The target is FlgB, a flagellar basal body rod protein from a Planctomycetota bacterium; the sequence shown may be one domain of it. FlgB proteins form part of the rod at the base of the bacterial flagellum.

Target sequence: MDVSGNNGRLLVNLMSAAARRAEVIANNIANQNTPGFKRSTVEFEDLLARELRSGASGRDLLALAPEEQIDLVSPSNGEGNNVHMELETNAMNQNRLMYETYSAILKTRMELIRASIEESR

The binder is an antibody Fv, made of a heavy variable domain (VH) and a light variable domain (VL). Residues are numbered sequentially along each chain as shown, not by an antibody scheme.

Starting VH and VL: VH: QVHLVQSGAEVKKPGASVKVSCKASGYTFTNDAIHWVRQAPGQRLEWMGWIYPNYETPRYSQKFQDRVTITRDTSASTAYMELSSLRSEDTAVYYCALGRLSRLGGGLEIWGQGTMVTVSS VL: DIVMTQSPDSLAVSLGERATINCKSSQNLFHFLLGANVLAWYQQKPGQPPKLLFYWAARRASGVPDRFSGSGSGTDFTLTISSLQAEDVAVYYCHQGSSNSYTFGGGTKVEIK

Predicted complex (target, then binder):
Amino acid sequence: MDVSGNNGRLLVNLMSAAARRAEVIANNIANQNTPGFKRSTVEFEDLLARELRSGASGRDLLALAPEEQIDLVSPSNGEGNNVHMELETNAMNQNRLMYETYSAILKTRMELIRASIEESR
Amino acid sequence: QVHLVQSGAEVKKPGASVKVSCKASGYTFTNDAIHWVRQAPGQRLEWMGWIYPNYETPRYSQKFQDRVTITRDTSASTAYMELSSLRSEDTAVYYCALGRLSRLGGGLEIWGQGTMVTVSS
Amino acid sequence: DIVMTQSPDSLAVSLGERATINCKSSQNLFHFLLGANVLAWYQQKPGQPPKLLFYWAARRASGVPDRFSGSGSGTDFTLTISSLQAEDVAVYYCHQGSSNSYTFGGGTKVEIK
């Protein structure tokens, strides 16, 4: 069993990133009809995965922050707006699933830690 | 107690579609993923996909992604699996299954009784 | 997809003797955030749905007799029946539940010698 608190803190960072991503997606949706609006994204999980593959320390992983980026690649409509509602809705649903998964892992880890303490008594 | 009750056996011709239902009973419909797994006679178990009842976000195995559609009706506590463009090698028992920790790799605790689908000319 | 390879394909064991079933994954099944190996074992008897025996490699499911044990980590996993009983005649499957792709091993048929 990993007794380090780093995974618990990483999960909190992942949940925080997902919460921020939900806000960004909601803002994109709110601006689906705003002339000239460019959607934004929040990148975190891919950054974390790359650092894990490179062998980054737990401290380096905890220092990672989500990156909010303006999407200049997606096609725009005739008014310069690049929000696509079906894609934003899919992203929101995927993001909620990710958040729920991180939350479930954290709950499971806390239950395992509690059980370990009970055995030590 | 949780029970998964599946629709009855089906006989289909090649090229047709089949839709198998899986009703959860004996509990409030949960946030746990409903999985679909099939087994051809004498063959291994094959995972087909899953859906979270609360999010309508299905995931499919790469083998079936072009032919399978997994849906749900939350008010009826029922999940559905539809397989299109049937071939003789799709003759199998089709199971639905769930587990409290399945999103975390915790296995499938509860299985439906299975639905035999026979594809023949 | 993660390929799950079981060995042997079939196994004949005398009553009361040890049966050992191996499962190897093409990728490491250790889930970094969860801190567990996402590997499950199932027993299936003819005409029945599978029955969960173990999850996270070694955690026993409800109602599984003590003679069964699960072990292993990373890519190599083992299901052991310490003293085979007549009711243990079945096909045993390993199953990985990591990522978007869930796969079963090919199965190991356990018979009485």

Everything said here about structure and binding is computed, and none of it has been measured.

The site lies on the target's helices. Much of it is greasy: Leu10, Leu11, Leu14, Leu52, Leu97, Ala104 and Ile105. Polar and charged residues sit among these, including Asn7, Arg96, Glu100, Thr108 and Arg109. In the starting model, VH Tyr52 lies against Leu97, VH Tyr55 touches Arg96 and hydrogen-bonds to Glu100, and VH Leu104 covers Ala104 and Ile105. From VL, Phe32, Leu33 and Leu34 in CDR-L1 meet the greasy surface, while Trp56 in CDR-L2 rests on Thr108.

Each mutant below is built on the running best, which at first is the starting design.

**Mutant 1: VL Phe32→Thr/Leu34→Ser**

The binder with VL Phe32→Thr/Leu34→Ser should bind the target far less avidly than the running best, by prediction. Both positions are in CDR-L1. Phe32 touches the target's Leu10 and Leu52 and hydrogen-bonds to Asn7 through its backbone; Leu34 touches Ile105. The mutant has no reliably predicted placement on the site. Thr and Ser are smaller and more polar, so a loss of greasy contact is a likely reason. The two edits are not separated, and the starting design remains the running best.

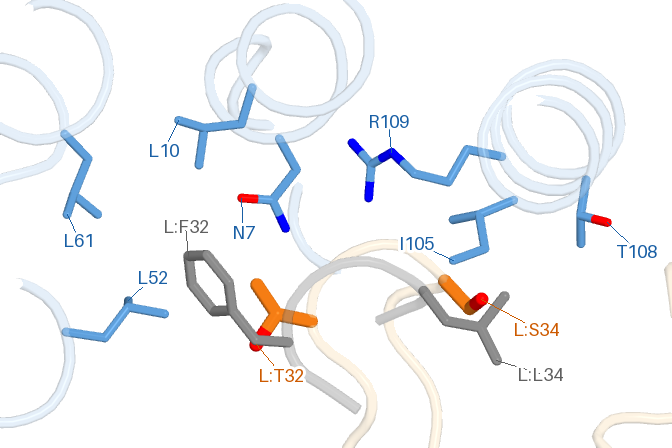
VL Phe32→Thr/Leu34→Ser laid onto the earlier pose, with the old side chains gray, the new ones orange and target residues including Asn7, Leu10, Leu52 and Ile105 blue. Here and below, any dashes link polar atoms that lie close in one sampled model; the discussion ignores those that don't recur across predictions.

**Mutant 2: VH Tyr52→Thr/Tyr55→His and VL Phe32→Ile**

In the VH Tyr52→Thr/Tyr55→His, VL Phe32→Ile variant, the predicted bond with the target is far weaker than in the running best. The two tyrosines, in CDR-H2, touch Leu97, Arg96 and Glu100 on the target, and Phe32 holds its place near Asn7, Leu10 and Leu52. The model no longer settles on a way to dock. Three aromatic side chains give way to smaller ones, which probably costs contact area, though no single edit can be blamed. The running best is unchanged.

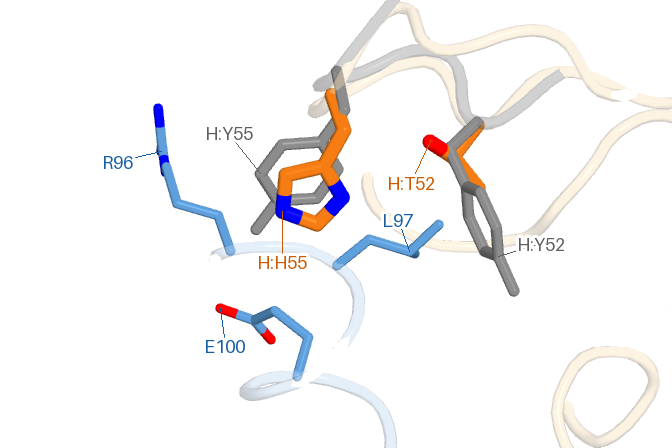
VH Tyr52→Thr/Tyr55→His laid onto the earlier pose, beside the target's Arg96, Leu97 and Glu100.

**Mutant 3: VH Arg59→Lys**

Scored: VH Arg59→Lys. Predicted verdict: neutral. Arg59 is in CDR-H2 but makes no lasting contact with the target, and neither does Lys59. The edit also keeps the positive charge, so little at the interface would be expected to change. It is not carried forward.

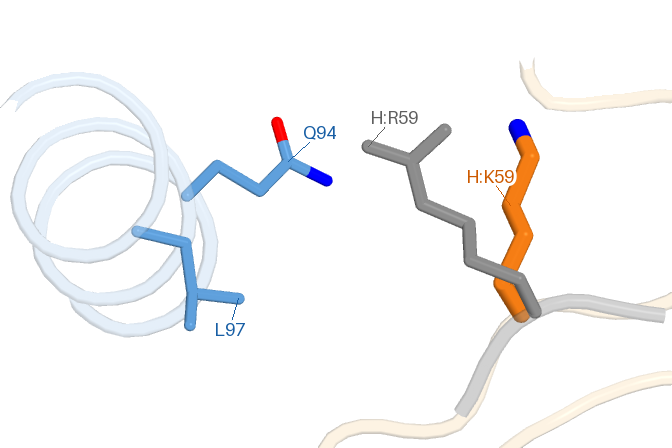
VH Arg59→Lys, with the target's Gln94 and Leu97.

**Mutant 4: VH Arg103→Lys and VL Leu33→Ile**

For binding to the target, VH Arg103→Lys with VL Leu33→Ile is predicted to be very harmful. Arg103, in CDR-H3, only grazes Glu100, Thr101 and Ala104. Leu33, in CDR-L1, sits against Leu11, Leu14 and Ile105. With both edits the docked arrangement is no longer predicted with confidence. Yet one edit preserves charge and the other preserves greasiness, so the old contacts do not explain so large a loss. The running best stays in place.

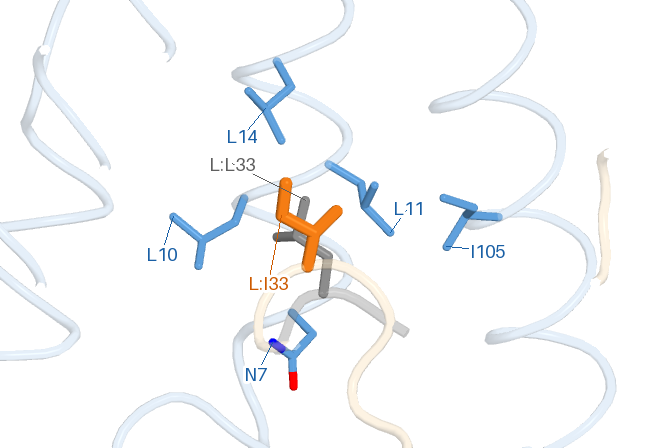
VL Leu33→Ile, near the target's Asn7, Leu10, Leu11, Leu14 and Ile105.

**Mutant 5: VH Arg59→Tyr**

The binder with VH Arg59→Tyr should bind the target about as avidly as the running best, by prediction. This is the CDR-H2 position of mutant 3, now given an aromatic ring in place of a positive charge. Tyr59 finds no lasting contact either. The position seems to lie outside the working interface, and the edit is not kept.

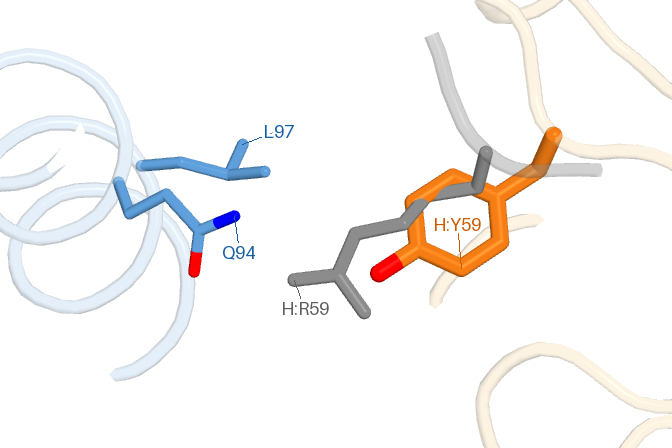
VH Arg59→Tyr, with the target's Gln94 and Leu97.

**Mutant 6: VL Leu34→Tyr/Arg59→His**

In the VL Leu34→Tyr/Arg59→His variant, the predicted bond with the target is far weaker than in the running best. Leu34 touches the target's Ile105, while Arg59, in CDR-L2, makes only slight contact with Leu112. Neither replacement has a dependable position in the model. Tyr is bulkier than Leu and carries a polar hydroxyl, so it may suit the surface around Ile105 poorly, but the His edit could also contribute. The running best stands.

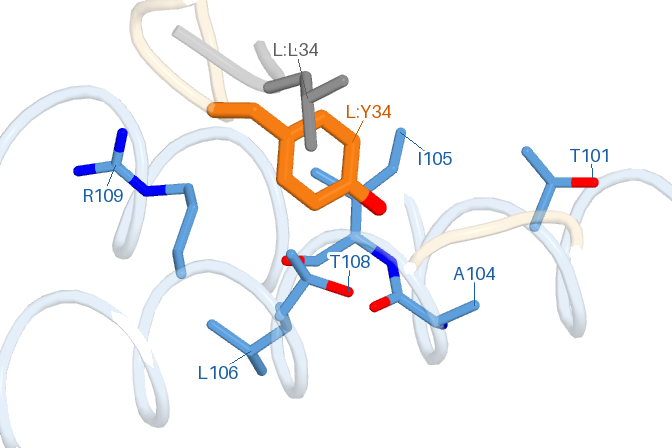
VL Leu34→Tyr laid onto the earlier pose, around the target's Ile105, Thr108 and Arg109.

**Mutant 7: VH Asn31→Gly and VL Leu33→Asn/Arg59→Lys**

Scored: VH Asn31→Gly with VL Leu33→Asn/Arg59→Lys. Predicted verdict: a large loss. Asn31, in CDR-H1, lightly touches Glu100, and Arg59 lightly touches Leu112. Leu33 has the fuller role, against Leu11, Leu14 and Ile105. Confidence in the docking disappears. Placing a polar Asn among greasy target residues is a plausible cause, although the three edits are not tested apart. None is retained.

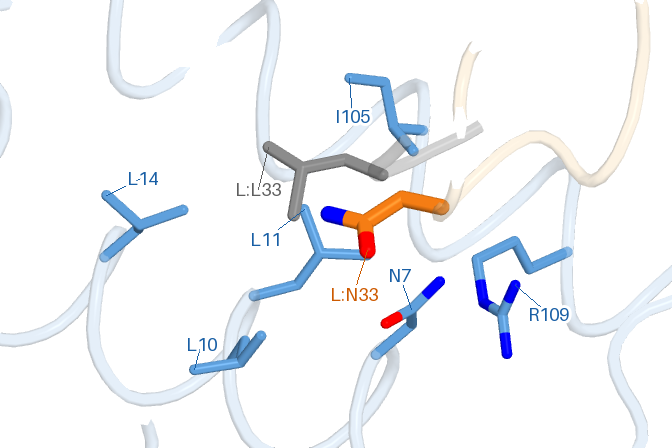
VL Leu33→Asn laid onto the earlier pose, among the target's Leu10, Leu11, Leu14 and Ile105.

**Mutant 8: VL Ala36→Leu**

For binding to the target, VL Ala36→Leu is predicted to be beneficial. Ala36, in CDR-L1, has no lasting contact with the target. Leu36 reaches Leu112, though only lightly. A larger greasy side chain beside a target leucine is a reasonable source of the gain, and here the edit stands alone. The mutant becomes the running best, so Leu36 is carried forward.

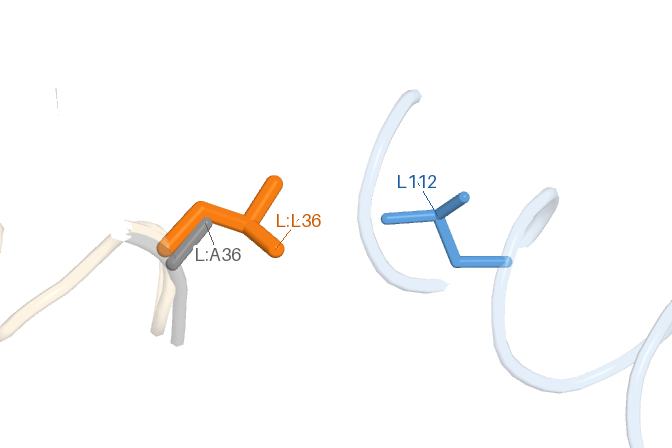
VL Ala36→Leu, beside the target's Leu112.

**Mutant 9: VH Tyr52→Asp/Leu104→Tyr**

The binder with VH Tyr52→Asp/Leu104→Tyr should bind the target far less avidly than the running best, by prediction. Tyr52 lies against the target's Leu97, and Leu104, in CDR-H3, covers Ala104 and Ile105. The mutant yields no trustworthy docked arrangement. A negative charge facing Leu97 is a likely handicap, but the share due to Tyr104 is unknown. The running best keeps Tyr52 and Leu104.

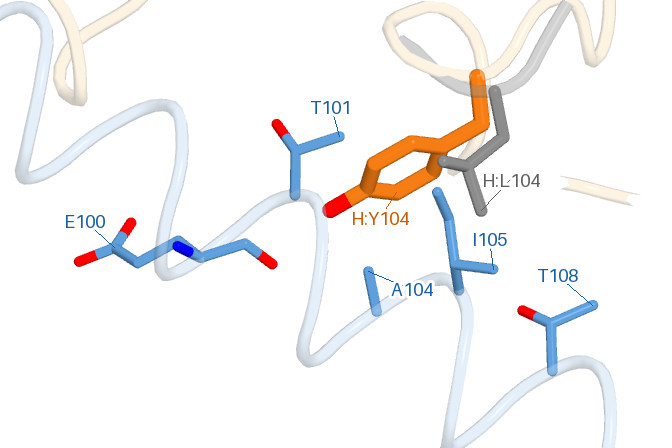
VH Leu104→Tyr laid onto the earlier pose, near the target's Thr101, Ala104 and Ile105.

**Mutant 10: VL Ala58→Ser**

In the VL Ala58→Ser variant, the predicted bond with the target is about as strong as in the running best. Position 58 is in CDR-L2, and neither Ala nor Ser makes a lasting contact there. A small side chain replaces another small one away from the target, which fits the lack of effect. The running best does not change.

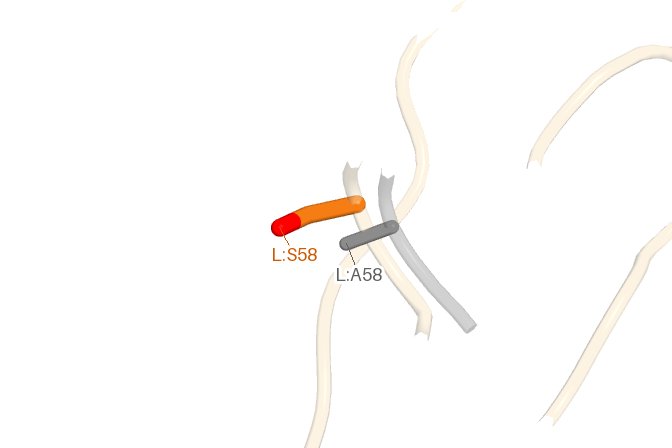
VL Ala58→Ser, with no target residue close enough to be drawn.

**Mutant 11: VL Gly97→Ser**

Scored: VL Gly97→Ser. Predicted verdict: neutral. Gly97 is in CDR-L3 and has no lasting contact with the target; Ser97 has none either. The added hydroxyl apparently meets nothing on the target. The edit is left out of the running best.

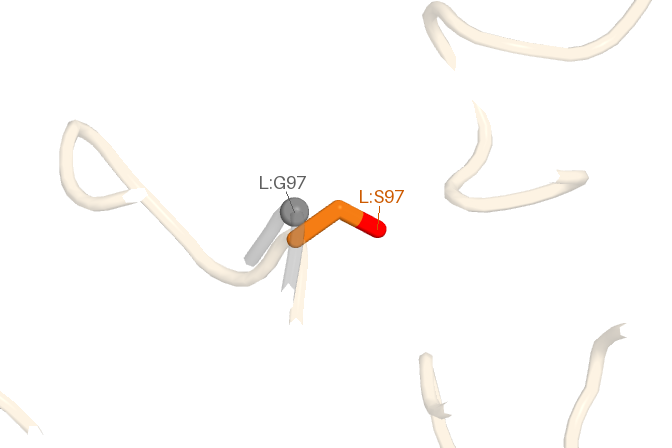
VL Gly97→Ser, with no target residue close enough to be drawn.

**Mutant 12: VL Leu33→Met/Leu34→Phe/Gly35→Arg**

For binding to the target, VL Leu33→Met/Leu34→Phe/Gly35→Arg is predicted to be very harmful. In the running best, Leu33 touches Leu10, Leu11, Leu14 and Ile105. Leu34 touches Ile105 and Thr108, with a backbone hydrogen bond to Arg109, and Gly35 lightly meets Arg109. With all three neighbors changed, the model loses its grip on the docking. Arg35 would bring a positive charge near the target's own Arg109, a possible source of repulsion, but the edits are not separated. The running best remains.

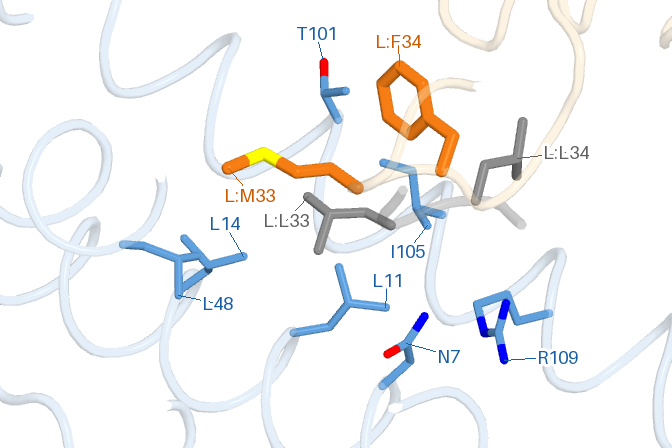
VL Leu33→Met/Leu34→Phe laid onto the earlier pose, around the target's Leu11, Leu14, Ile105 and Arg109.

**Mutant 13: VL Leu33→Ile**

The binder with VL Leu33→Ile should bind the target less avidly than the running best, by prediction. Ile33 keeps contact with Leu10, Leu11, Leu14 and Ile105, and its backbone gains a hydrogen bond to Arg109. Elsewhere, VH Asn31 loses a hydrogen bond to Glu100, and VL Leu34 loses its backbone hydrogen bond to Arg109. Ile is as greasy as Leu but differently shaped, so a subtle misfit may disturb its surroundings. Leu33 stays in the running best.

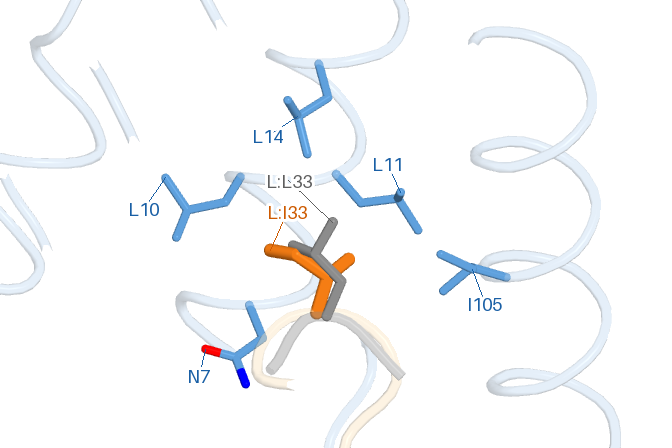
VL Leu33→Ile, among the target's Leu10, Leu11, Leu14 and Ile105.

**Mutant 14: VH Leu104→Val and VL Ala58→Ser**

In the VH Leu104→Val, VL Ala58→Ser variant, the predicted bond with the target is stronger than in the running best. Val104 still touches the target's Ile105 but gives up Ala104, and Ser58 remains out of contact. Since Ser58 alone is neutral in mutant 10, Val104 is the likelier contributor, though the pair could act together. The contacts do not explain the gain. Both edits enter the running best.

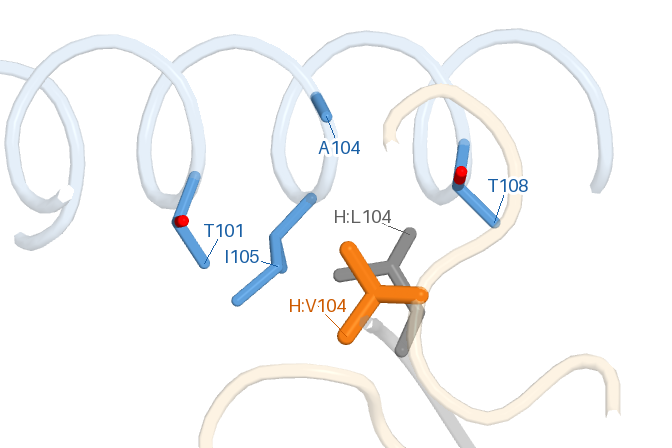
VH Leu104→Val, near the target's Thr101, Ala104, Ile105 and Thr108.

**Mutant 15: VH Thr57→Val/Pro58→Thr and VL Arg59→Thr**

Scored: VH Thr57→Val/Pro58→Thr with VL Arg59→Thr. Predicted verdict: a gain. Thr57, in CDR-H2, touches the target's Asn93; Val57 touches Asn93, Gln94 and Leu97. Position 58 of VH makes no lasting contact before or after, and Thr59 of VL gives up the slight touch on Leu112. VL Leu33 also picks up Leu10. The greasier Val beside Leu97 is a plausible help, but the three edits arrive together and the credit stays shared. All three join the running best.

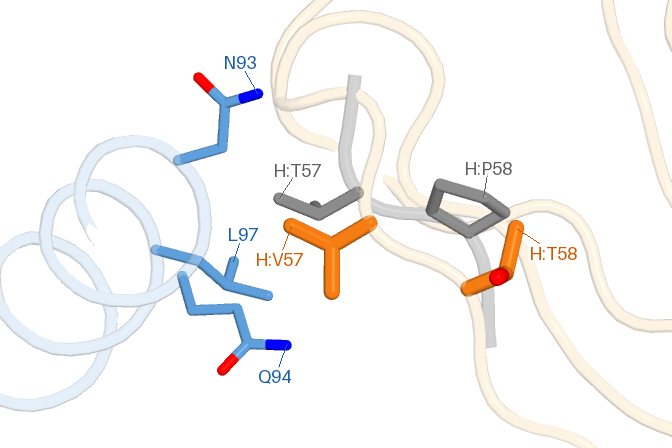
VH Thr57→Val/Pro58→Thr, with the target's Asn93, Gln94 and Leu97.

**Mutant 16: VL Trp56→Asp**

For binding to the target, VL Trp56→Asp is predicted to be very harmful. Trp56 rests on Thr108, whereas Asp56 has no lasting contact. VH Trp50 gains Leu97, but VH Leu101 loses Leu97, VL Leu33 loses Leu10 and VL Leu34 loses Thr108. Replacing a large aromatic side chain with a small charged one probably removes support that nearby contacts rely on. Trp56 is kept.

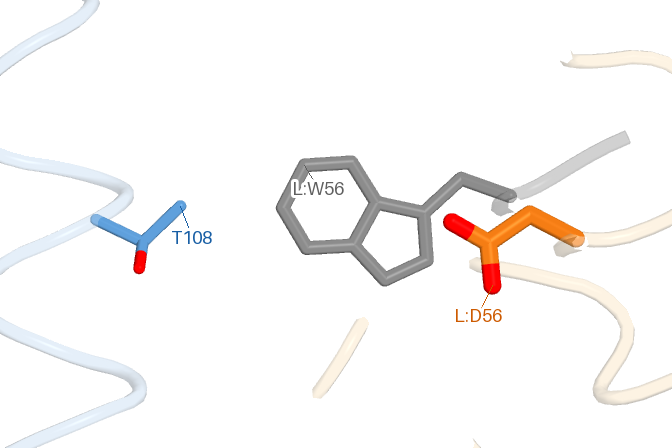
VL Trp56→Asp, at the target's Thr108.

**Mutant 17: VL Gly35→Met**

The binder with VL Gly35→Met should bind the target about as avidly as the running best, by prediction. Met35 makes fuller contact with Arg109 than Gly35 does. Meanwhile, the backbone of VL Leu33 exchanges its hydrogen bond to Arg109 for one to Asn7. These changes may roughly offset one another. The edit is not adopted.

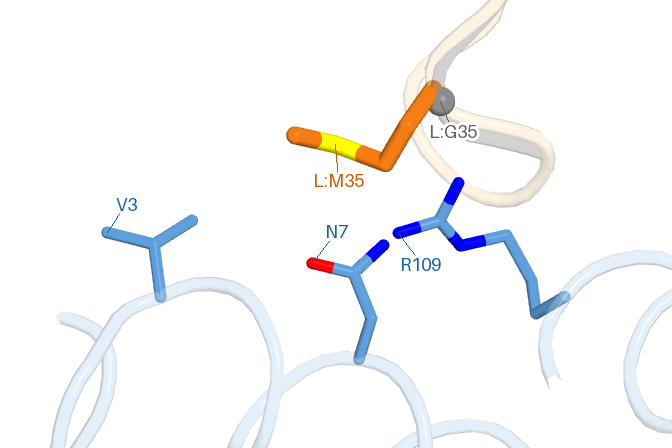
VL Gly35→Met, near the target's Val3, Asn7 and Arg109.

**The overall best and what the target wants**

The overall best is mutant 15. It carries VH Thr57→Val/Pro58→Thr/Leu104→Val and VL Ala36→Leu/Ala58→Ser/Arg59→Thr, and is predicted to bind far more strongly than the starting design.

Final VH and VL: VH: QVHLVQSGAEVKKPGASVKVSCKASGYTFTNDAIHWVRQAPGQRLEWMGWIYPNYEVTRYSQKFQDRVTITRDTSASTAYMELSSLRSEDTAVYYCALGRLSRVGGGLEIWGQGTMVTVSS VL: DIVMTQSPDSLAVSLGERATINCKSSQNLFHFLLGLNVLAWYQQKPGQPPKLLFYWASTRASGVPDRFSGSGSGTDFTLTISSLQAEDVAVYYCHQGSSNSYTFGGGTKVEIK

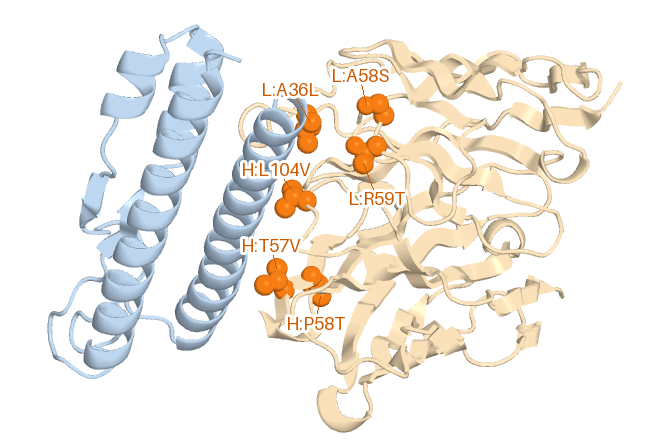
The whole final complex, with the target pale blue, the binder pale orange and the side chains that differ from the start shown as orange spheres.

The predictions favor a binder that meets this helical site with well-fitted greasy and aromatic side chains. The clearest lessons come from edits made alone. VL 36 favors Leu over Ala, near the target's Leu112. VL 56 favors Trp, and Asp should be avoided. VL 33 favors Leu, and even the similar Ile is predicted to weaken binding.

Other lessons are less certain because edits came together. At VL 32 and 34, Phe and Leu are the safer choices: every mutant that replaces either one fares far worse, always alongside other edits. The same caution supports Tyr at VH 52 and 55. At VH 57, Val is promising beside Asn93, Gln94 and Leu97, and at VH 104 a compact Val against Ile105 looks better than Leu.

VH 59, VL 58 and VL 97 make no lasting contact and tolerate the single edits tried, so they offer little leverage. VL 35 accepts Met without benefit, while Arg there appears only in a failed combination. Overall, the predictions advise against putting polar or charged side chains where the binder meets the target's leucines and Ile105, and against changing several contact residues at once.